Student: The target is a bacterial toxin of the BrnT family: MTVKKLIWDGWNIEHIARHNVTKDEVEELCTYQPIVEKGYGGRIRLIGPTNSGRMLGIVLAPKSDKIYYVVTARPASRKERKAYEQKNTKI

The starting antibody Fv is: VH: QVQLQQPGAELVKPGASVKLSCKASGYISTNSSTHWVKQRPGRGLEWIGRIHTGDGYLKYNEKFKSKATLTVDKPSSTAYMQLSSLTSEDSAVYYCARIDRDSKGIRDYWGQGTTVTVSS VL: QAVVTQESALTTSPGETVTLTCRSSTGAVTEKILVNWVQEKPDHLFTGLIGGTSNRFPGVPARFSGSLIGNKAALTITGAQTEDEAIYFCALTYGLYTVFGGGTKLTVL

This is the structural model for those sequences.
Amino acid sequence: MTVKKLIWDGWNIEHIARHNVTKDEVEELCTYQPIVEKGYGGRIRLIGPTNSGRMLGIVLAPKSDKIYYVVTARPASRKERKAYEQKNTKI
Amino acid sequence: QVQLQQPGAELVKPGASVKLSCKASGYISTNSSTHWVKQRPGRGLEWIGRIHTGDGYLKYNEKFKSKATLTVDKPSSTAYMQLSSLTSEDSAVYYCARIDRDSKGIRDYWGQGTTVTVSS
Amino acid sequence: QAVVTQESALTTSPGETVTLTCRSSTGAVTEKILVNWVQEKPDHLFTGLIGGTSNRFPGVPARFSGSLIGNKAALTITGAQTEDEAIYFCALTYGLYTVFGGGTKLTVL
């Protein structure tokens, strides 16, 4: 999966801040090899680490080719971390 | 200025265990990871594993999975690595390196290393 | 396991530009692989230079830059200085798994 641009507004920046997640952390996660899962209504879930090794779960809404709106981001759950490990064992 | 403090040397007997510490001398956020690295002469650097301070999430190099155990103590901002069943192959310098995210961005810090000598 | 390959040694002179490279056995080094560059000076003094492929850590001289060139990660020193004589390691992080290169000994004469 390739992300060309994330769409940010005051609402989604403030929303993720409630989970102690910064815009920069979400941008980092989308650059590295997160695992990708399909969500409701064409939304996409990303699970992966940031540069500091913090594991996050991100929800994106597609807007156009490789351009996404950030719906939410929070620390990854135990289930999400386990899913990441299972899909990243081939290195 | 933050520094990672590691003991300079540890002399241990074969078959024993040793617990190496890596303590920050100042503030480092819990949004950080500590990496452990082994260096032997002429063998470059080997990555042992990492642990995240905030959530304790671990990843080991498979080579070291049964040798090393990584832990963190959040209140003291100290990371630990225990090496078990020591042999002469474990004689090396062991570094901790910490990657931290704070309000100023990302930075890394390196300890000066602990020299572990396994001898009878 | 991935193997990360660097030039074993390079020689340069003060004022010259030198580029060190870092290749992955898994294929091209892309933006999906986290690249760090670390300098080792005597006695076992390690200093991080570059993280996230091109981001210079605070306090690192501006002559150090990181990039992707072709299928490799690169560390470029623009206007090398005698104090830049050191061993340089790249570290590639694939998800949460990190592999160090063998290190490049840079000599500045």

Tutor: All structures and binding effects here are computed rather than measured, and may be mistaken.

Student: Numbering sequentially along each chain, with H: for heavy and L: for light, what does H:S32Y in CDR-H1 do?

Tutor: It is predicted to weaken binding greatly. H:Ser32 only grazes target Ser52, and with tyrosine the antibody cannot be placed reliably. The ring may be too bulky here.

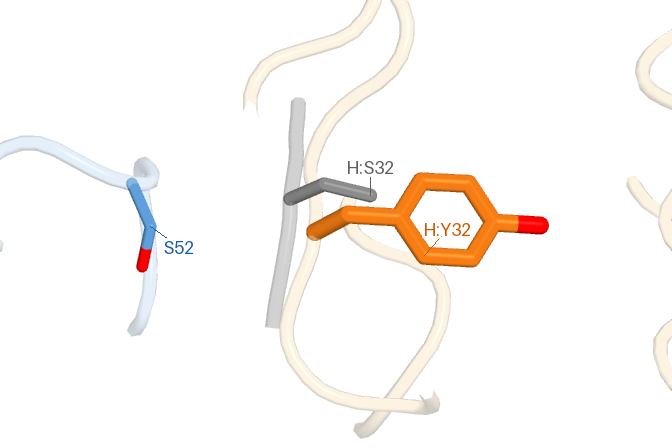
H:S32Y near target Ser52, with the old side chain gray, the new one orange and the target blue. The close-ups each come from a single predicted structure, whose polar contacts are dashed; a bond that most other predictions lack is treated as absent in the text.

Student: What about H:I106N in CDR-H3?

Tutor: Predicted affinity falls. Isoleucine brushes target Asn51 and Ser52, while asparagine reaches only Asn51, and H:His52 loses its contact with target Gly53. A nonpolar side chain may fit better, despite the polar neighbours.

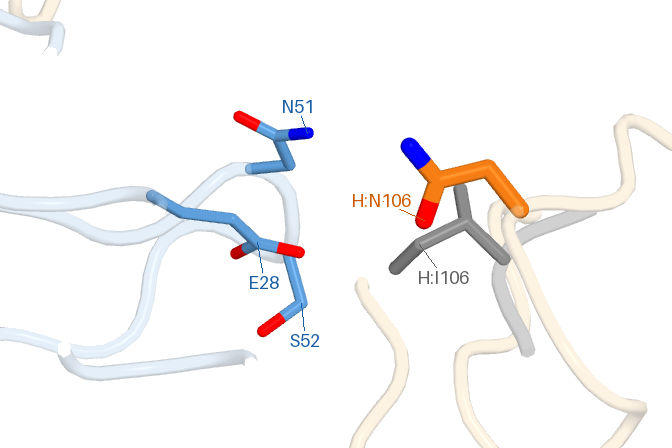
H:I106N with target Glu28, Asn51 and Ser52.

Student: And L:L34E/L:L96R, in CDR-L1 and CDR-L3?

Tutor: That candidate comes out far behind in the prediction. L:Leu34 rests against target Tyr32 and Asn51, and L:Leu96 against target Pro49 and Tyr84. Charges probably suit these largely nonpolar contacts poorly, but no dependable complex emerges, and neither mutation can be blamed alone.

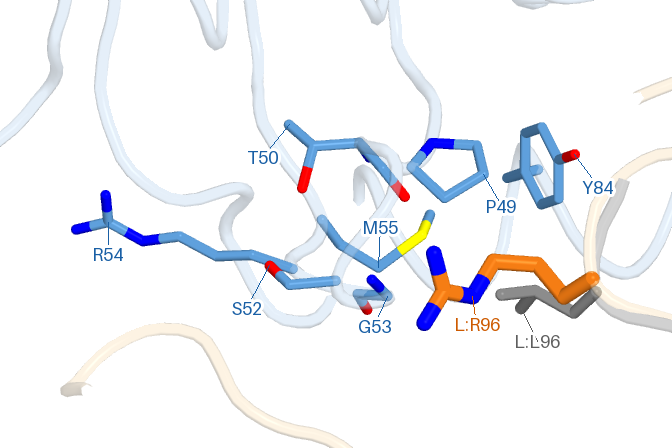
L:L96R laid onto the earlier design's pose, with target Pro49, Met55 and Tyr84.

Student: How does H:R101K in CDR-H3 fare?

Tutor: The calculation strongly disfavors it. H:Arg101 lies against target Glu25 and forms a salt bridge with target Glu28, whereas lysine leaves the binding mode uncertain. Charge alone seems insufficient: arginine's flat guanidinium group offers more hydrogen bonds to this acidic helix.

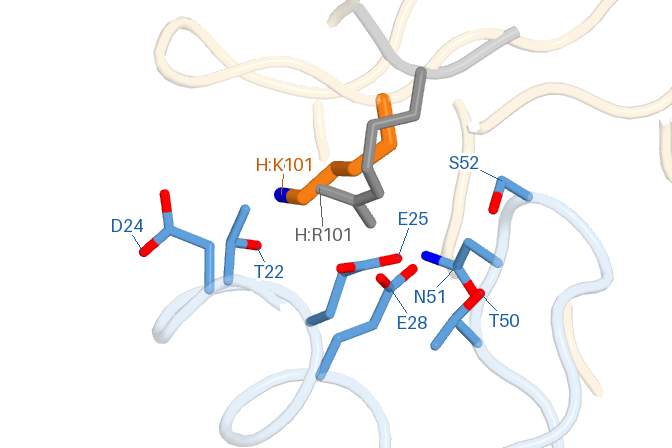
H:R101K with target Glu25, Glu28 and Ser52.

Student: What happens with H:S33D in CDR-H1?

Tutor: Predicted affinity rises, and this becomes the working design. Serine's hydrogen bond to the backbone of target Ser52 gives way to aspartate packing against target Gly53. Elsewhere, H:Ile99 now meets target Ser52, H:Arg101 hydrogen-bonds to that serine, and the L:Thr93 backbone bonds to target Tyr32. The aspartate makes no salt bridge to the target, so the benefit may come from better seating of the surrounding loops.

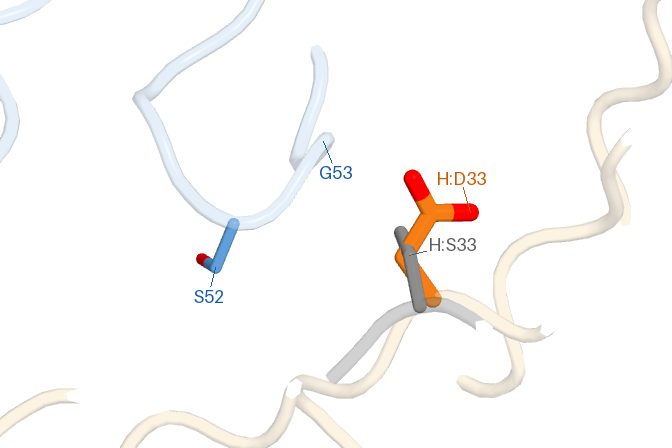
H:S33D with target Ser52 and Gly53.

Student: On that background, what about H:Y57D/L:L34W?

Tutor: The modelled interaction gets much weaker, with no trustworthy arrangement of the partners. H:Tyr57, in CDR-H2, lies across target Met55 and Arg81 and hydrogen-bonds to the latter's backbone. Aspartate probably cannot cover that surface, and tryptophan may crowd target Tyr32 and Asn51, though their effects cannot be separated.

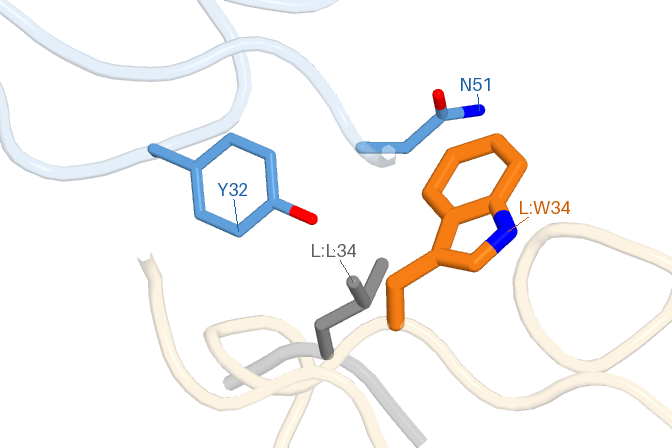
L:L34W with target Tyr32 and Asn51.

Student: And L:L34Y?

Tutor: Predicted affinity drops sharply. Tyrosine keeps leucine's contacts with target Tyr32 and Asn51, adds target Thr50, and hydrogen-bonds to the Asn51 backbone. However, H:Arg50 loses its bond to the backbone of target Gly53, and both H:Ile99 and H:Arg101 let go of target Ser52. The local gain appears to cost the heavy chain its fit.

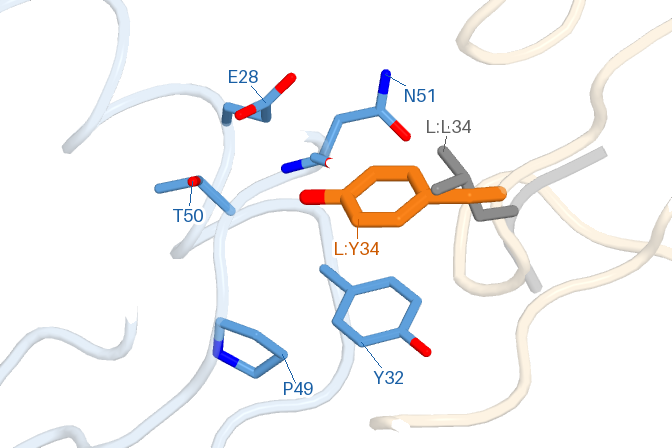
L:L34Y with target Tyr32, Thr50 and Asn51.

Student: What does H:H52Y do in CDR-H2?

Tutor: It is heavily disfavored by the calculation. Either ring sits against target Gly53 and Arg54, and H:Asp55 gains a salt bridge to target Arg81, but the bond from H:Arg50 to the target's Gly53 backbone disappears again. The larger ring may disturb how this target loop is held.

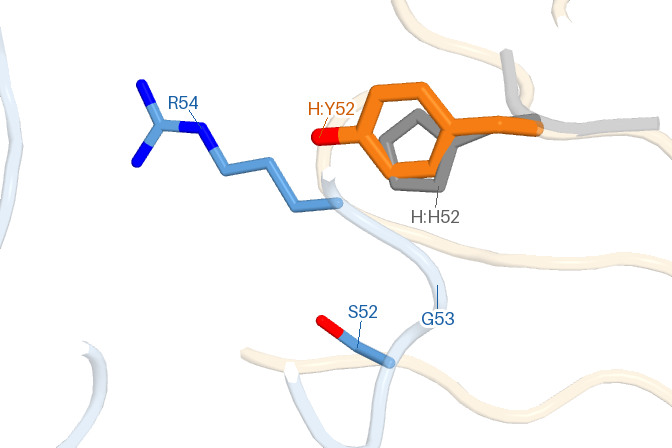
H:H52Y with target Ser52, Gly53 and Arg54.

Student: How about H:I106L/L:L34Y?

Tutor: The pair comes out ahead in the prediction, and both join the working design. H:Leu106 packs against target Ser52 as well as isoleucine's partner, Asn51, and H:Asp33 also reaches Ser52. The L:Thr93 and L:Gly95 backbones lose their bonds to target Tyr32. L:Tyr34 now simply keeps leucine's partners, target Tyr32 and Asn51, and the heavy-chain contacts survive. Since L:L34Y alone fares so poorly, H:Leu106 seems to help accommodate the ring. Its effect without the tyrosine is unknown.

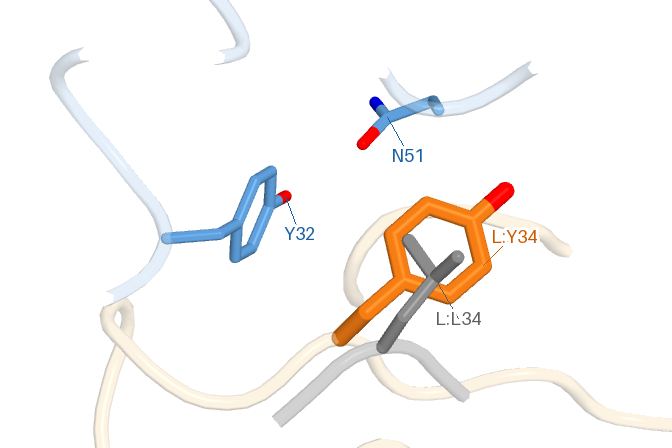
L:L34Y with target Tyr32 and Asn51.

Student: What comes of L:Y97R in CDR-L3?

Tutor: It is predicted to strengthen binding and is carried forward. Both side chains lean on Ile91 at the end of the target chain, so the contacts do not explain the gain.

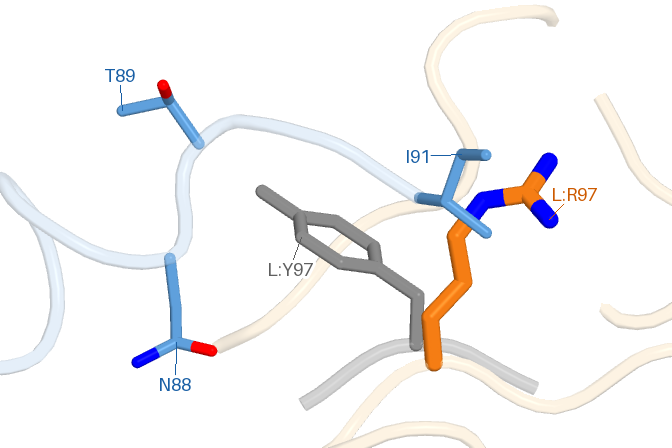
L:Y97R with target Asn88, Thr89 and Ile91.

Student: And H:H52Y/H:T53I, both in CDR-H2?

Tutor: This candidate falls far behind in the prediction, and its placement is unreliable. In the working design, H:His52 hydrogen-bonds to the backbone of target Ser52 and touches Gly53 and Arg54, while H:Thr53 has no consistent target contact. The result fits the earlier setback with tyrosine, although isoleucine could contribute.

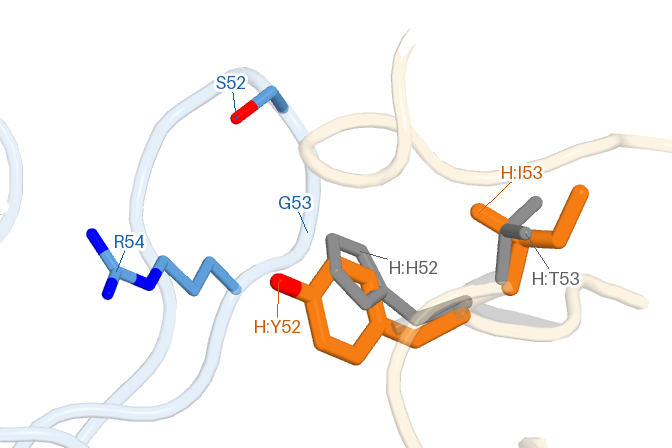
H:H52Y/H:T53I laid onto the earlier design's pose, with target Ser52, Gly53 and Arg54.

Student: What is the effect of H:Y57L?

Tutor: Binding is predicted to weaken greatly, and no convincing complex forms. Leucine is hydrophobic, but lacks tyrosine's broad ring for covering target Met55 and Arg81, and its side chain cannot hydrogen-bond to the Arg81 backbone. Either feature could matter.

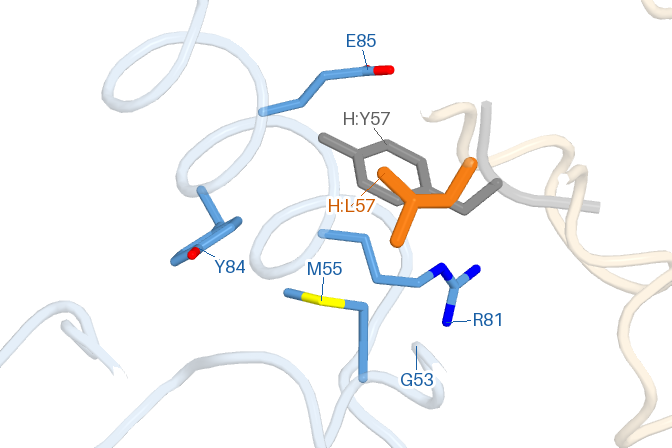
H:Y57L with target Met55, Arg81 and Glu85.

Student: How does H:N31S/H:R101K compare?

Tutor: The modelled interaction becomes far weaker. H:Asn31, in CDR-H1, hydrogen-bonds to target Glu25 and Ser52, while serine bonds only to Ser52, through its own backbone. H:Arg101 forms salt bridges with target Glu25 and Glu28 and bonds to Ser52, but lysine holds no steady contact. H:His52 also loses its bond to that serine's backbone. A new backbone bond between H:Asp33 and target Ser52, and contact between L:Arg97 and target Thr89, apparently cannot compensate. Lysine is already disfavored alone, so the share due to H:N31S is unclear.

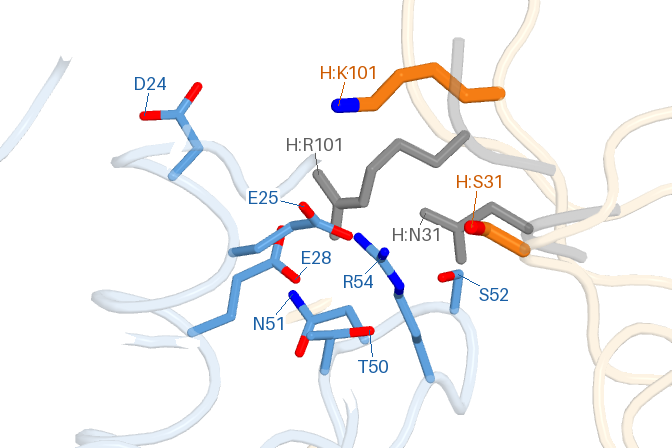
H:N31S/H:R101K with target Glu25, Glu28 and Ser52.

Student: What about H:D55W/H:I99S, in CDR-H2 and CDR-H3?

Tutor: Predicted affinity falls steeply, leaving the binding geometry unresolved. H:Asp55 hydrogen-bonds to the backbone of target Met55, and H:Ile99 presses against target Ser52. Tryptophan may replace that bond with awkward bulk, and serine may leave a gap. Either or both could be responsible.

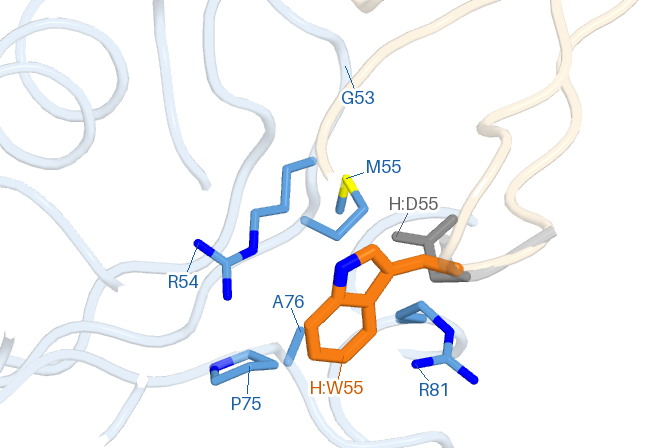
H:D55W laid onto the earlier design's pose, with target Arg54, Met55 and Arg81.

Student: And H:S32G/L:I33T, in CDR-H1 and CDR-L1?

Tutor: The calculation disfavors it. Before and after, the heavy-chain position only skims target Ser52, and the light-chain one target Tyr32. Nearby, H:Asp33 trades contact with target Gly53 for a backbone bond to Ser52, while hydrogen bonds from H:Arg101 to target Ser52 and from L:Lys32 to target Thr2 vanish. One or both mutated positions may help shape their loops.

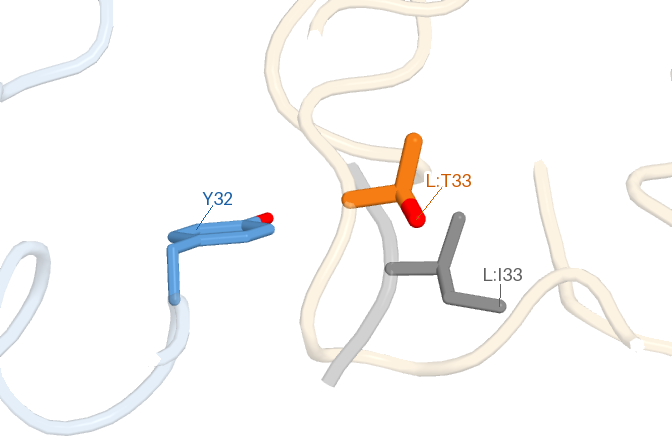
L:I33T with target Tyr32.

Student: Which design is best overall?

Tutor: The one carrying H:S33D/H:I106L/L:L34Y/L:Y97R, which comes out far ahead of the start in the prediction and has a confidently modelled interface: VH: QVQLQQPGAELVKPGASVKLSCKASGYISTNSDTHWVKQRPGRGLEWIGRIHTGDGYLKYNEKFKSKATLTVDKPSSTAYMQLSSLTSEDSAVYYCARIDRDSKGLRDYWGQGTTVTVSS VL: QAVVTQESALTTSPGETVTLTCRSSTGAVTEKIYVNWVQEKPDHLFTGLIGGTSNRFPGVPARFSGSLIGNKAALTITGAQTEDEAIYFCALTYGLRTVFGGGTKLTVL

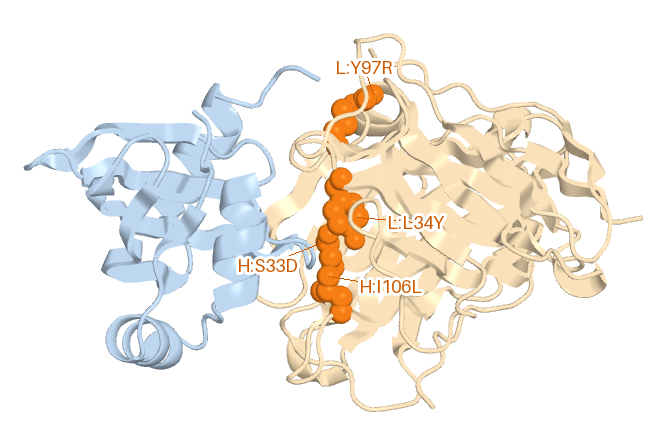
The final complex, with the target pale blue, the binder pale orange and side chains that differ from the start as orange spheres.

Student: So what does this target want from a binder?

Tutor: The predictions favor a close fit around the target's Asn51 to Arg54 stretch: hydrogen bonds from H:Asn31, H:Arg50 and H:His52, packing from H:Asp33, and aliphatic side chains at H:Ile99 and H:Leu106. They favor H:Arg101 facing target Glu25 and Glu28, and H:Tyr57 across target Met55 and Arg81, with H:Asp55 bonding to the Met55 backbone. On the light chain, they keep nonpolar L:Leu96 against target Pro49 and Tyr84, prefer L:Arg97 beside target Ile91, and accept L:Tyr34 when H:Leu106 accompanies it.

They argue against lysine for H:Arg101, leucine for H:Tyr57, asparagine at H:106, and tyrosine at H:32 or H:52. Extra contacts are disfavored here when they come at the expense of the heavy chain's hold on target Ser52 and Gly53.